Side-chain swaps in a minibinder against a CinA C-terminal domain-containing protein

The target is a CinA C-terminal domain-containing protein from Sphingobacterium.

Target sequence: MEKQINEQILRHCGKLLVSNDLKLSCVESMSSGFLSAVIAMEVNSGDYYLGSVVCYDNIVKEKLLGVSTSKINKYCAESAVVTLRILDGLSKLMPQKSVYVSVTGLAYETDNPKQRRPIGTVYYAFALGDEKVIFKKKFSGTAAEIILATCNSLLSDLRQWLGALAEVRTKE

Starting binder: SKKEKKLRKRIKKMIKDAEKRIKKYEKSGDKGEKGEIFIFADSDDLDEDDKEIQKLNKKLSKRSAKIALSFLKFLLK

The predicted pose of the binder on its target:
């Protein structure tokens, strides 16, 4: 498991975004602004990075991003469904030409009796227009280690997905 | 590793499925459904909620299938 952020992967994501005239917007639950801080440390991230919403508590998912209480109760906050719903909520809140990123996960044990997934379960999703992809990952370690691994894994998958988007757009 | 071999086998199957879907659309002219989602997981521990979303891979649009194919082929390098 990596012990630090892979700055080269982040730089590559930024180059792909800028060269394709795309912005980047994020919504974070578990990572609680850590992903956003990592992106902001990249030199010239202002060329593509619009900003982020932190929706740590479910009330933010409900009130700001329009995720129904029933969906959260049925699937848990740390789920594919909720990860996609906060992604859709972000895109409606910030309807600019942007790649959208969402992340949920369980970095430590909670008292939630409806918790259905083991610690280290993480979901993240990307969208551009009608194109969406979602990932499910499992990491181990402390909460800090899980959050760090999540960010590195997310950035690596984002780089590849942006490359795939660019390749297909060029051939159209 | 055994985990890596399982992952590569799943990726190869997803590639085959994407190629088949693209070929079908090219013959029919159909573009598929909007808003279909490609799901990817590193492991085989998908729960029932995950599997419901995974079924959407069967309905990927032509464009979404091309993007998925490009992504998956890179993962095999």
């Amino acid at each position: 498991m990596e012990k630090q952020i892979n700055e080269q992967i982040l730089r590559h994501c930024g180059k792909l975004l800028v060269s394709n005239d795309l912005k980047l917007s994020c919504v974070e639950s578990m990572s609680s602004g850590f992903l956003s801080a990592v992106i902001a440390m990249e030199v010239n991230s202002g060329d593509y990075y619009l900003g982020s919403v932190v929706c740590y508590d479910n009330i933010v998912k409900e009130k700001l991003l329009g995720v129904s209480t029933s969906k959260i109760n049925k699937y848990c906050a740390e789920s594919a469904v909720v990860t996609l719903r906060i992604l859709d909520g972000l895109s409606k809140l910030m309807p600019q030409k942007s790649v959208y990123v969402s992340v949920t996960g369980l970095a430590y044990e909670t008292d939630n009796p409806k918790q259905r997934r083991p610690i280290g379960t993480v979901y993240y999703a990307f969208a551009l227009g009608d194109e969406k992809v979602i990932f499910k990952k499992k990491f181990s370690g402390t909460a800090a280690e899980i959050i760090l691994a999540t960010c590195n894994s997310l950035l690596s998958d984002l780089r590849q997905w942006l490359g795939a988007l660019a390749e297909v757009r060029t051939k159209e | 590793s055994k985990k890596e071999k399982k992952l590569r086998k799943r990726i190869k199957k997803m590639i085959k499925d994407a190629e088949k879907r693209i070929k079908k659309y090219e013959k029919s002219g159909d573009k598929g459904e909007k808003g279909e989602i490609f799901i990817f997981a590193d492991s085989d521990d998908l729960d029932e909620d995950d599997k419901e979303i995974q079924k959407l891979n069967k309905k990927l649009s032509k464009r979404s299938a091309k993007i998925a194919l490009s992504f998956l082929k890179f993962l095999l390098k």

All structures and binding outcomes here are computed predictions, with no measured affinities behind them.

1. The binder carrying Phe40Met and Arg63Ile is predicted to underperform the baseline, the starting design, by a wide margin. Met40, in the binder's strand, keeps the backbone hydrogen bonds to target Ile134 and Lys136 and still lies against Phe135, but without a ring. Ile63, in the third helix, gives up salt bridges to target Glu131 and Glu172, and binder Phe71 loses target Trp161. Either swap could be responsible, and both are dropped.

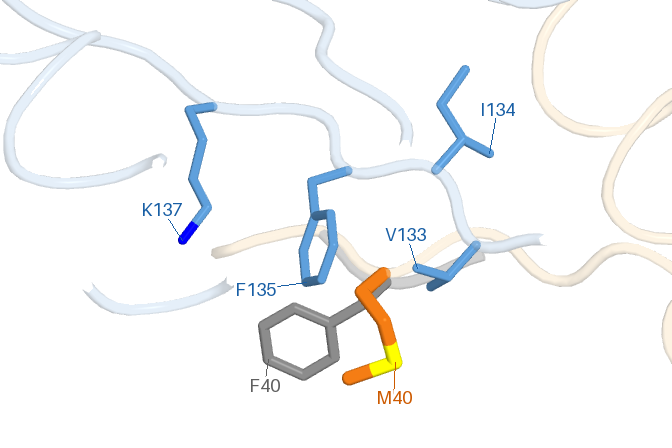
Phe40Met near target Ile134, Phe135 and Lys137, with the old side chain gray, the new one orange and target residues blue. Each close-up shows one of several predicted models, with close polar atoms joined by dashes; the text goes by what most predictions agree on, which may be fewer bonds.

2. Predicted binding by the Ile39Leu variant surpasses that of the baseline. This strand position rests against target Ile134 with either side chain. Elsewhere, binder Glu36 and Phe74 pick up target Asp130 and Gly163, while binder Ile53 loses Val81 and Leu84. Leucine's shape may seat the strand better, though the contacts give no clear reason. Leu39 enters the baseline.

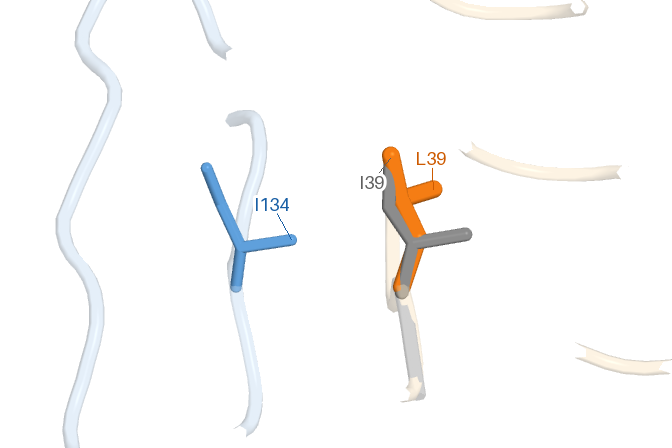
Ile39Leu beside target Ile134.

3. The Arg63Ile and Phe74Leu swaps together are neutral with respect to predicted affinity. Ile63 trades salt bridges to target Glu131 and Glu172 for packing against Val168 and Glu172. Leu74, further along the third helix, covers target Gln160, Gly163 and Ala164 as the ring did and adds a backbone hydrogen bond to Gln160. Tolerance of Ile63 here casts suspicion on Met40 in variant 1, although the backgrounds differ. Neither swap is kept.

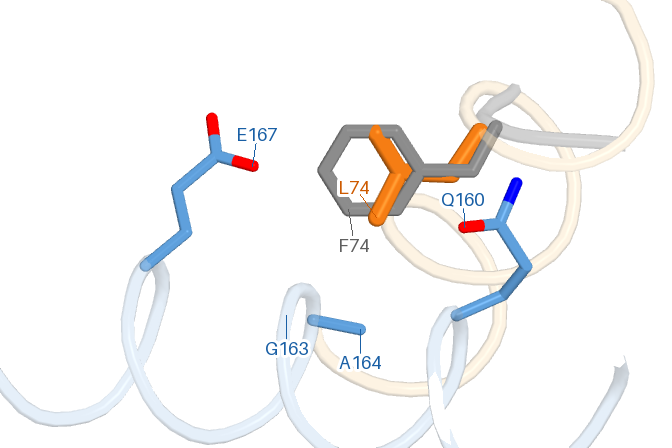
Phe74Leu with target Gln160, Gly163, Ala164 and Glu167.

4. Phe38Arg with Asp42Ala pushes predicted binding sharply downward. Binder Phe38 lies on target Val133 and pairs its backbone with Lys132 and Ile134, whereas Arg38 only grazes Ile134. Ala42, in the loop after the strand, still meets target Lys137. A charged side chain on a hydrophobic patch plausibly unzips the strand pairing, but the swaps are not separated. The baseline stands.

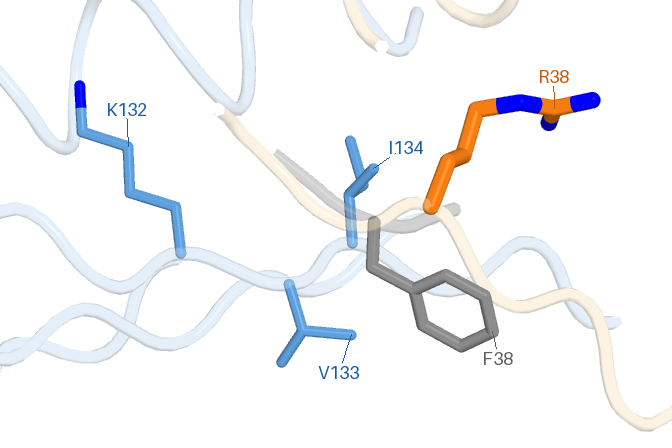
Phe38Arg with target Lys132, Val133 and Ile134.

5. The Phe71Lys variant is judged far worse than the baseline in predicted binding. From the binder's third helix, Phe71 nestles against target Phe135, Gln160 and Trp161. Lysine keeps Gln160 and forms a salt bridge with Asp157 but leaves both aromatic partners. The ion pair apparently cannot repay the lost ring packing, and Phe71 stays.

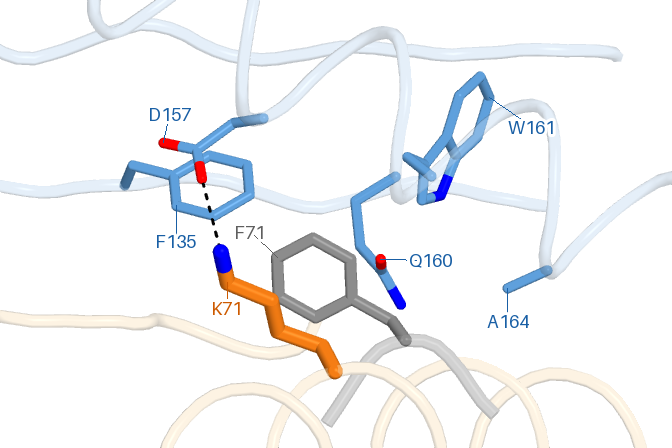
Phe71Lys among target Phe135, Asp157, Gln160, Trp161 and Ala164.

6. Predicted affinity after Phe71His is reduced, though less severely than with lysine. Histidine retains target Phe135, Gln160 and Trp161 and adds Asp157, while binder Phe74 slips off Gly163 and Ala164. A flat ring seems to preserve part of the fit, but a smaller, more polar one probably serves this hydrophobic site less well. The swap is discarded.

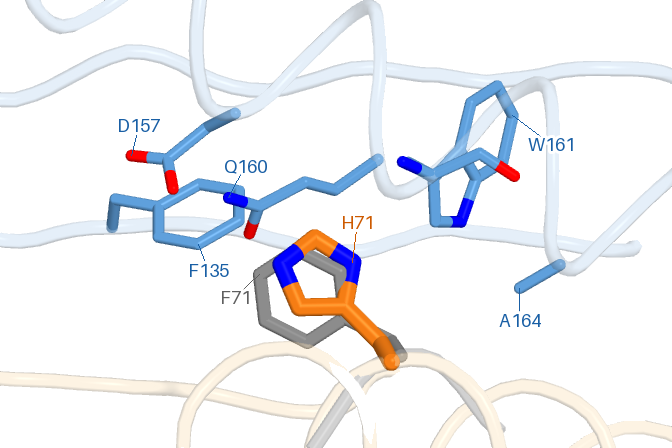
Phe71His among target Phe135, Asp157, Gln160, Trp161 and Ala164.

7. With Ile37Val and Asp47Thr, the binder roughly matches the baseline in modelled binding. Just before the strand, Ile37 touches only target Lys132, while the smaller valine also reaches Leu84, Val133 and Ile134. In the loop leading to the second helix, Thr47 replaces a salt bridge to target Arg117 with simple packing. The effects may cancel or may each be small. Neither is carried forward.

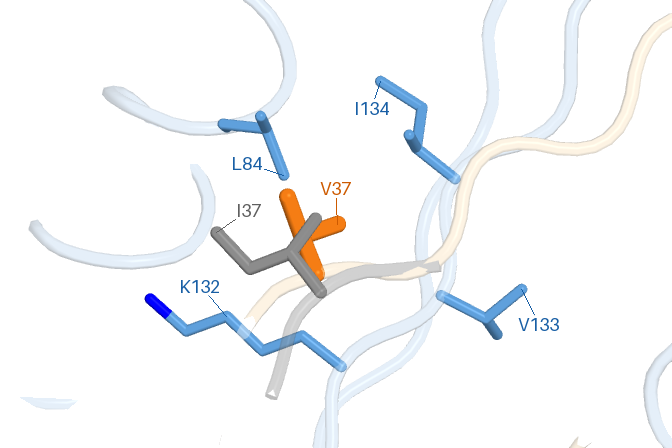
Ile37Val with target Leu84, Lys132, Val133 and Ile134.

8. Computed binding by the Glu36His and Asp45Glu variant exceeds that of the baseline. Glu36, in the loop before the binder's strand, sits near the like charges of target Asp130 and Glu131. Histidine removes that repulsion while keeping the Asp130 contact and a backbone pairing with Lys132. Glu45, in the loop after the strand, makes the same backbone hydrogen bond to target Lys136 as aspartate. Charge relief is the likelier explanation, though it is not isolated. Both swaps join the baseline.

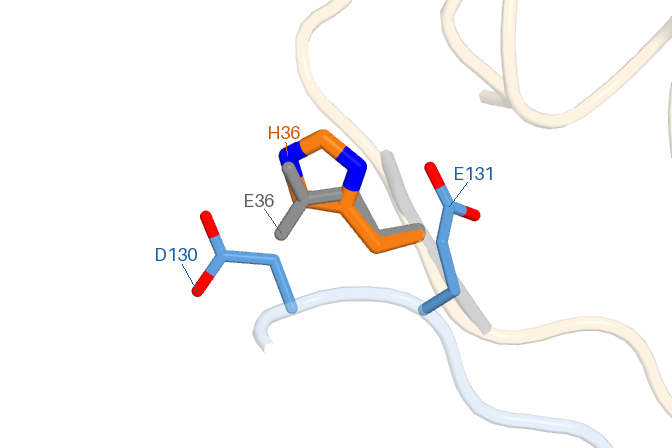
Glu36His beside target Asp130 and Glu131.

9. The Phe38Ile and Asp49Tyr swaps greatly reduce predicted affinity. Ile38 keeps its backbone pairing with target Ile134 but loses Lys132 and Val133, so even a hydrophobic replacement fails to reproduce the ring's contacts. In the second helix, Tyr49 leans on target Lys74, Tyr75 and Arg116 but forfeits aspartate's salt bridges to Arg116 and Arg117. Either loss could matter, and both swaps are dropped.

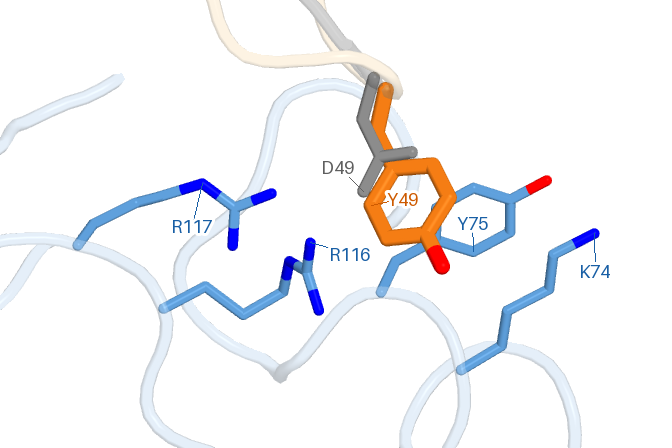
Asp49Tyr with target Lys74, Tyr75, Arg116 and Arg117.

10. Phe71Asp drives expected binding steeply downward. Of the ring's target partners, Phe135, Asp157, Gln160 and Trp161, the short acid retains only Trp161. Binder His36 and Phe38 also lose their backbone bonds to target Lys132. With both charge signs now faring badly and histidine intermediate, the site appears to need a large nonpolar ring. Phe71 remains.

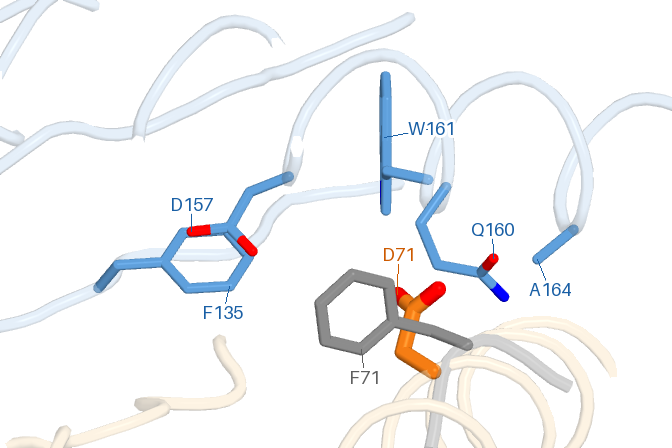
Phe71Asp among target Phe135, Asp157, Gln160, Trp161 and Ala164.

11. Set against the baseline, the Phe40Asp variant is predicted to bind far worse. Binder Phe40 packs against target Phe135 and Lys137 while its backbone pairs with Ile134 and Lys136. Aspartate loses all of this and merely brushes Lys136. It is a poor strand former with little nonpolar surface, which may explain why even the backbone bonds go. The baseline is unchanged.

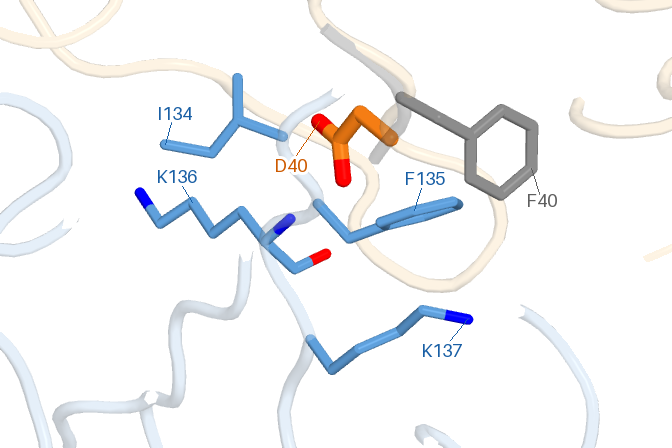
Phe40Asp with target Ile134, Phe135, Lys136 and Lys137.

12. Predicted affinity after Arg21Leu and Ile37Val is improved. Position 21, in the binder's first helix, has no lasting target contact with either side chain. Val37 again extends from target Lys132 to Leu84, Val133 and Ile134, while binder His36 lets go of Asp130 and Lys132. The same valine contacts brought no net gain in variant 7, so an indirect effect of Leu21 on the binder's fold may contribute. Both swaps are carried forward.

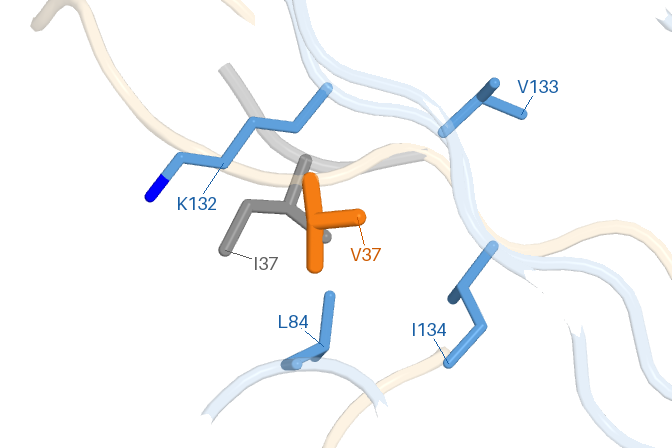
Ile37Val with target Leu84, Lys132, Val133 and Ile134.

13. The binder carrying Phe40Gln underperforms the baseline in predicted binding. Like methionine, glutamine preserves the backbone bonds to target Ile134 and Lys136 and the contact with Phe135. Elsewhere, binder Ile53 loses target Ala80. Strand pairing alone seems insufficient, and a flexible polar chain probably covers Phe135 less well than a ring. Phe40 stays.

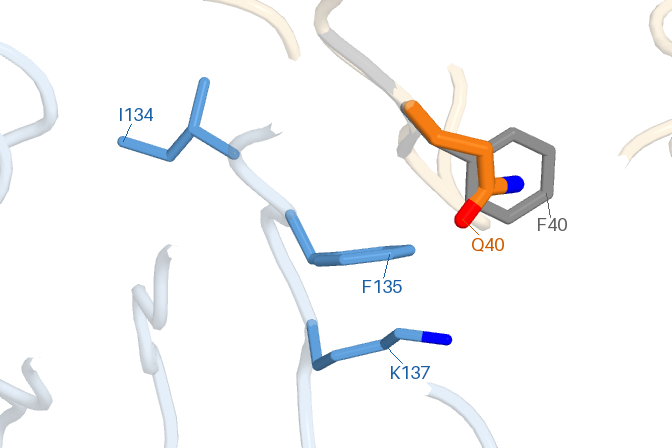
Phe40Gln with target Ile134, Phe135 and Lys137.

14. Modelled binding by the Glu45Met and Asp49Leu variant trails that of the baseline by a long way. Met45 keeps the backbone bond to target Lys136 and adds packing there. Leu49 abandons the salt bridges to target Arg116 and Arg117 and scarcely reaches Tyr75, and binder Asp50 loses its packing against Tyr123. As in variant 9, a large drop accompanies loss of the acid at 49, though again alongside another swap. Neither is kept.

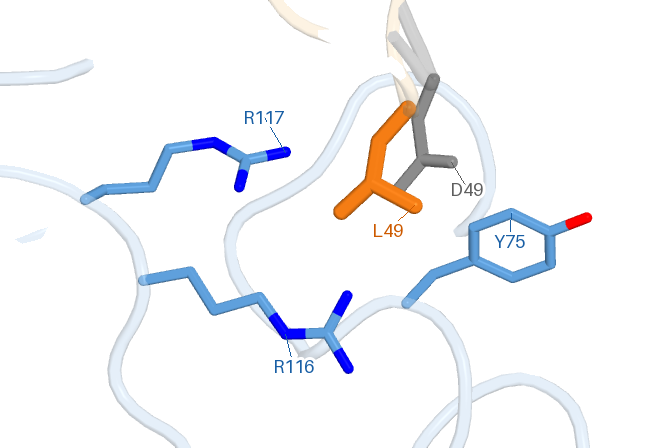
Asp49Leu with target Tyr75, Arg116 and Arg117.

15. The Asp47Thr swap, now on its own, leaves predicted affinity about the same. Threonine again rests against target Arg117 without a salt bridge. That ion pair seems dispensable, perhaps because binder Asp49 already engages the same arginine. This also suggests that Thr47 was not masking a large benefit from Val37 in variant 7. The baseline retains Asp47.

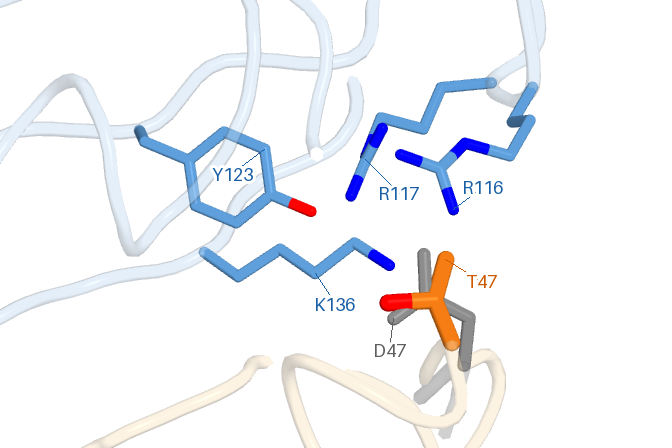
Asp47Thr with target Arg116, Arg117, Tyr123 and Lys136.

16. Phe74Thr moves predicted binding essentially nowhere. In this baseline, the binder's ring touches only target Gln160, and threonine replaces that packing with a hydrogen bond to the same residue. Unlike nearby Phe71, this position appears peripheral enough to accept a small polar side chain. The swap is not adopted.

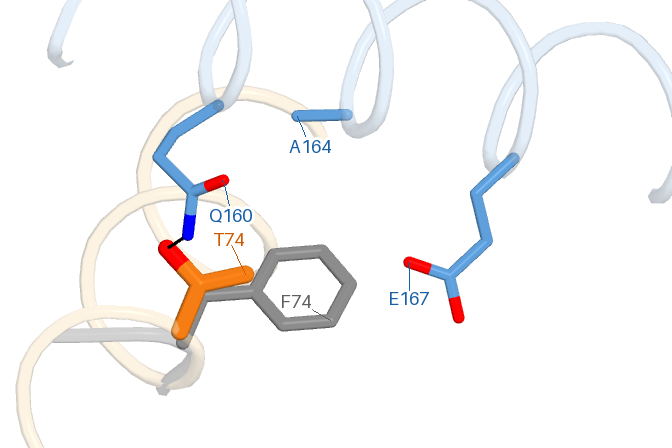
Phe74Thr with target Gln160, Ala164 and Glu167.

17. The Leu46Arg and Phe74Leu variant is judged about equivalent to the baseline in computed binding. In the loop after the binder's strand, Leu46 hardly reaches target Lys136, and arginine makes no persistent contact. Leu74 packs against target Gln160 and Ala164, with a backbone hydrogen bond to Gln160. Binder Glu45 exchanges its backbone bond to Lys136 for a salt bridge. Both swapped positions seem permissive, and the baseline holds.

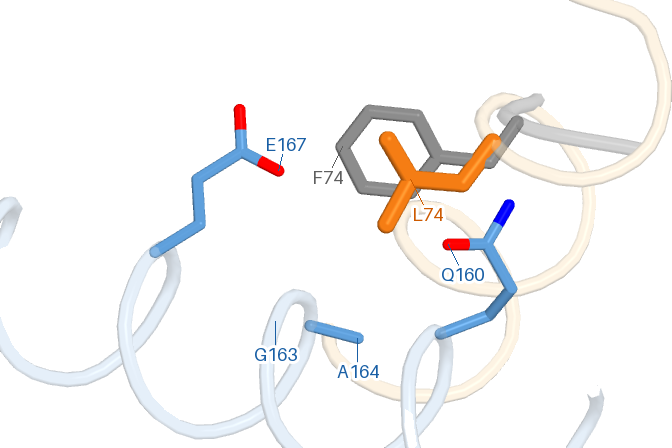
Phe74Leu with target Gln160, Gly163, Ala164 and Glu167.

18. Predicted affinity after Lys34Tyr and Ser64Ala is greatly reduced. In the loop before the binder's strand, Lys34 lies against target Asp130, whereas tyrosine finds no steady partner. In the third helix, Ala64 lacks the hydroxyl that bonds to target Glu131. Binder Val37 also loses Val133 and Ile134. Both swaps remove partners for the target's acidic pair, and their shares of the loss are unresolved. Both are dropped.

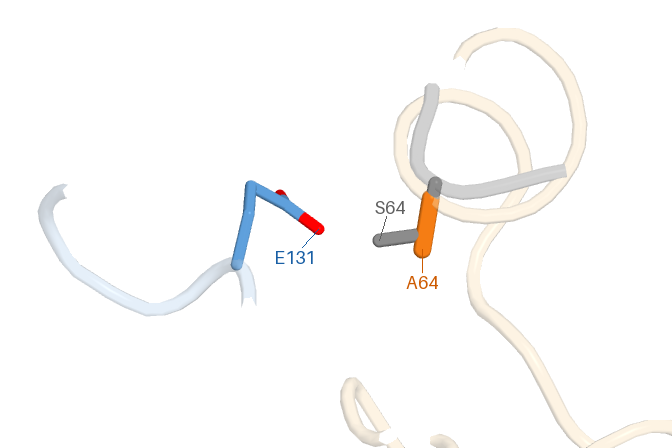
Ser64Ala beside target Glu131.

The best design overall is variant 12, which carries Arg21Leu, Glu36His, Ile37Val, Ile39Leu and Asp45Glu. It is predicted to bind far better than the start, with a confidently modelled interface.

Final binder: SKKEKKLRKRIKKMIKDAEKLIKKYEKSGDKGEKGHVFLFADSDELDEDDKEIQKLNKKLSKRSAKIALSFLKFLLK

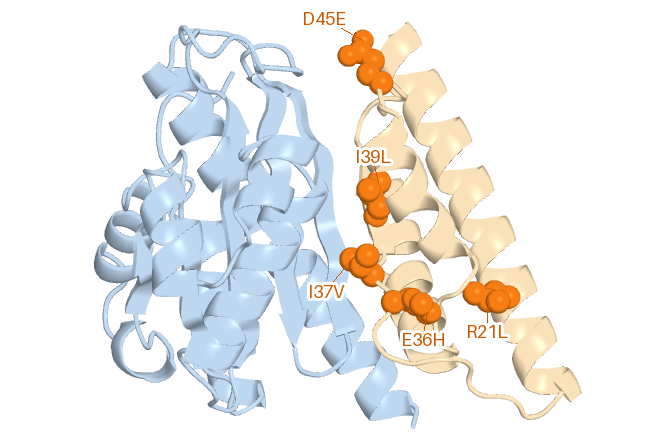
The whole final complex, with the target pale blue, the binder pale orange and the side chains that differ from the start as orange spheres.

The predictions favor a binder strand that pairs with target Lys132 to Lys136, with phenylalanine at binder 40 against target Phe135 and leucine at 39 against Ile134. They also favor phenylalanine at binder 71, against target Phe135 and Trp161. Polar or charged replacements at 40 and 71 are predicted to weaken binding even when many contacts survive. Phenylalanine at 38, over target Val133, also looks worth keeping, though it was only changed in paired swaps.

Around this core, and again on evidence from paired swaps, the predictions favor an acid at binder 49 facing target Arg116 and Arg117. Near target Asp130 and Glu131, they favor lysine at binder 34, a hydroxyl at 64 and no acid at 36. Binder Leu21, Val37 and Glu45 accompany gains without individual proof. Binder positions 46, 47 and 74, and probably 63, tolerate the changes tried. The trade to avoid is giving up core aromatic packing for a new polar contact.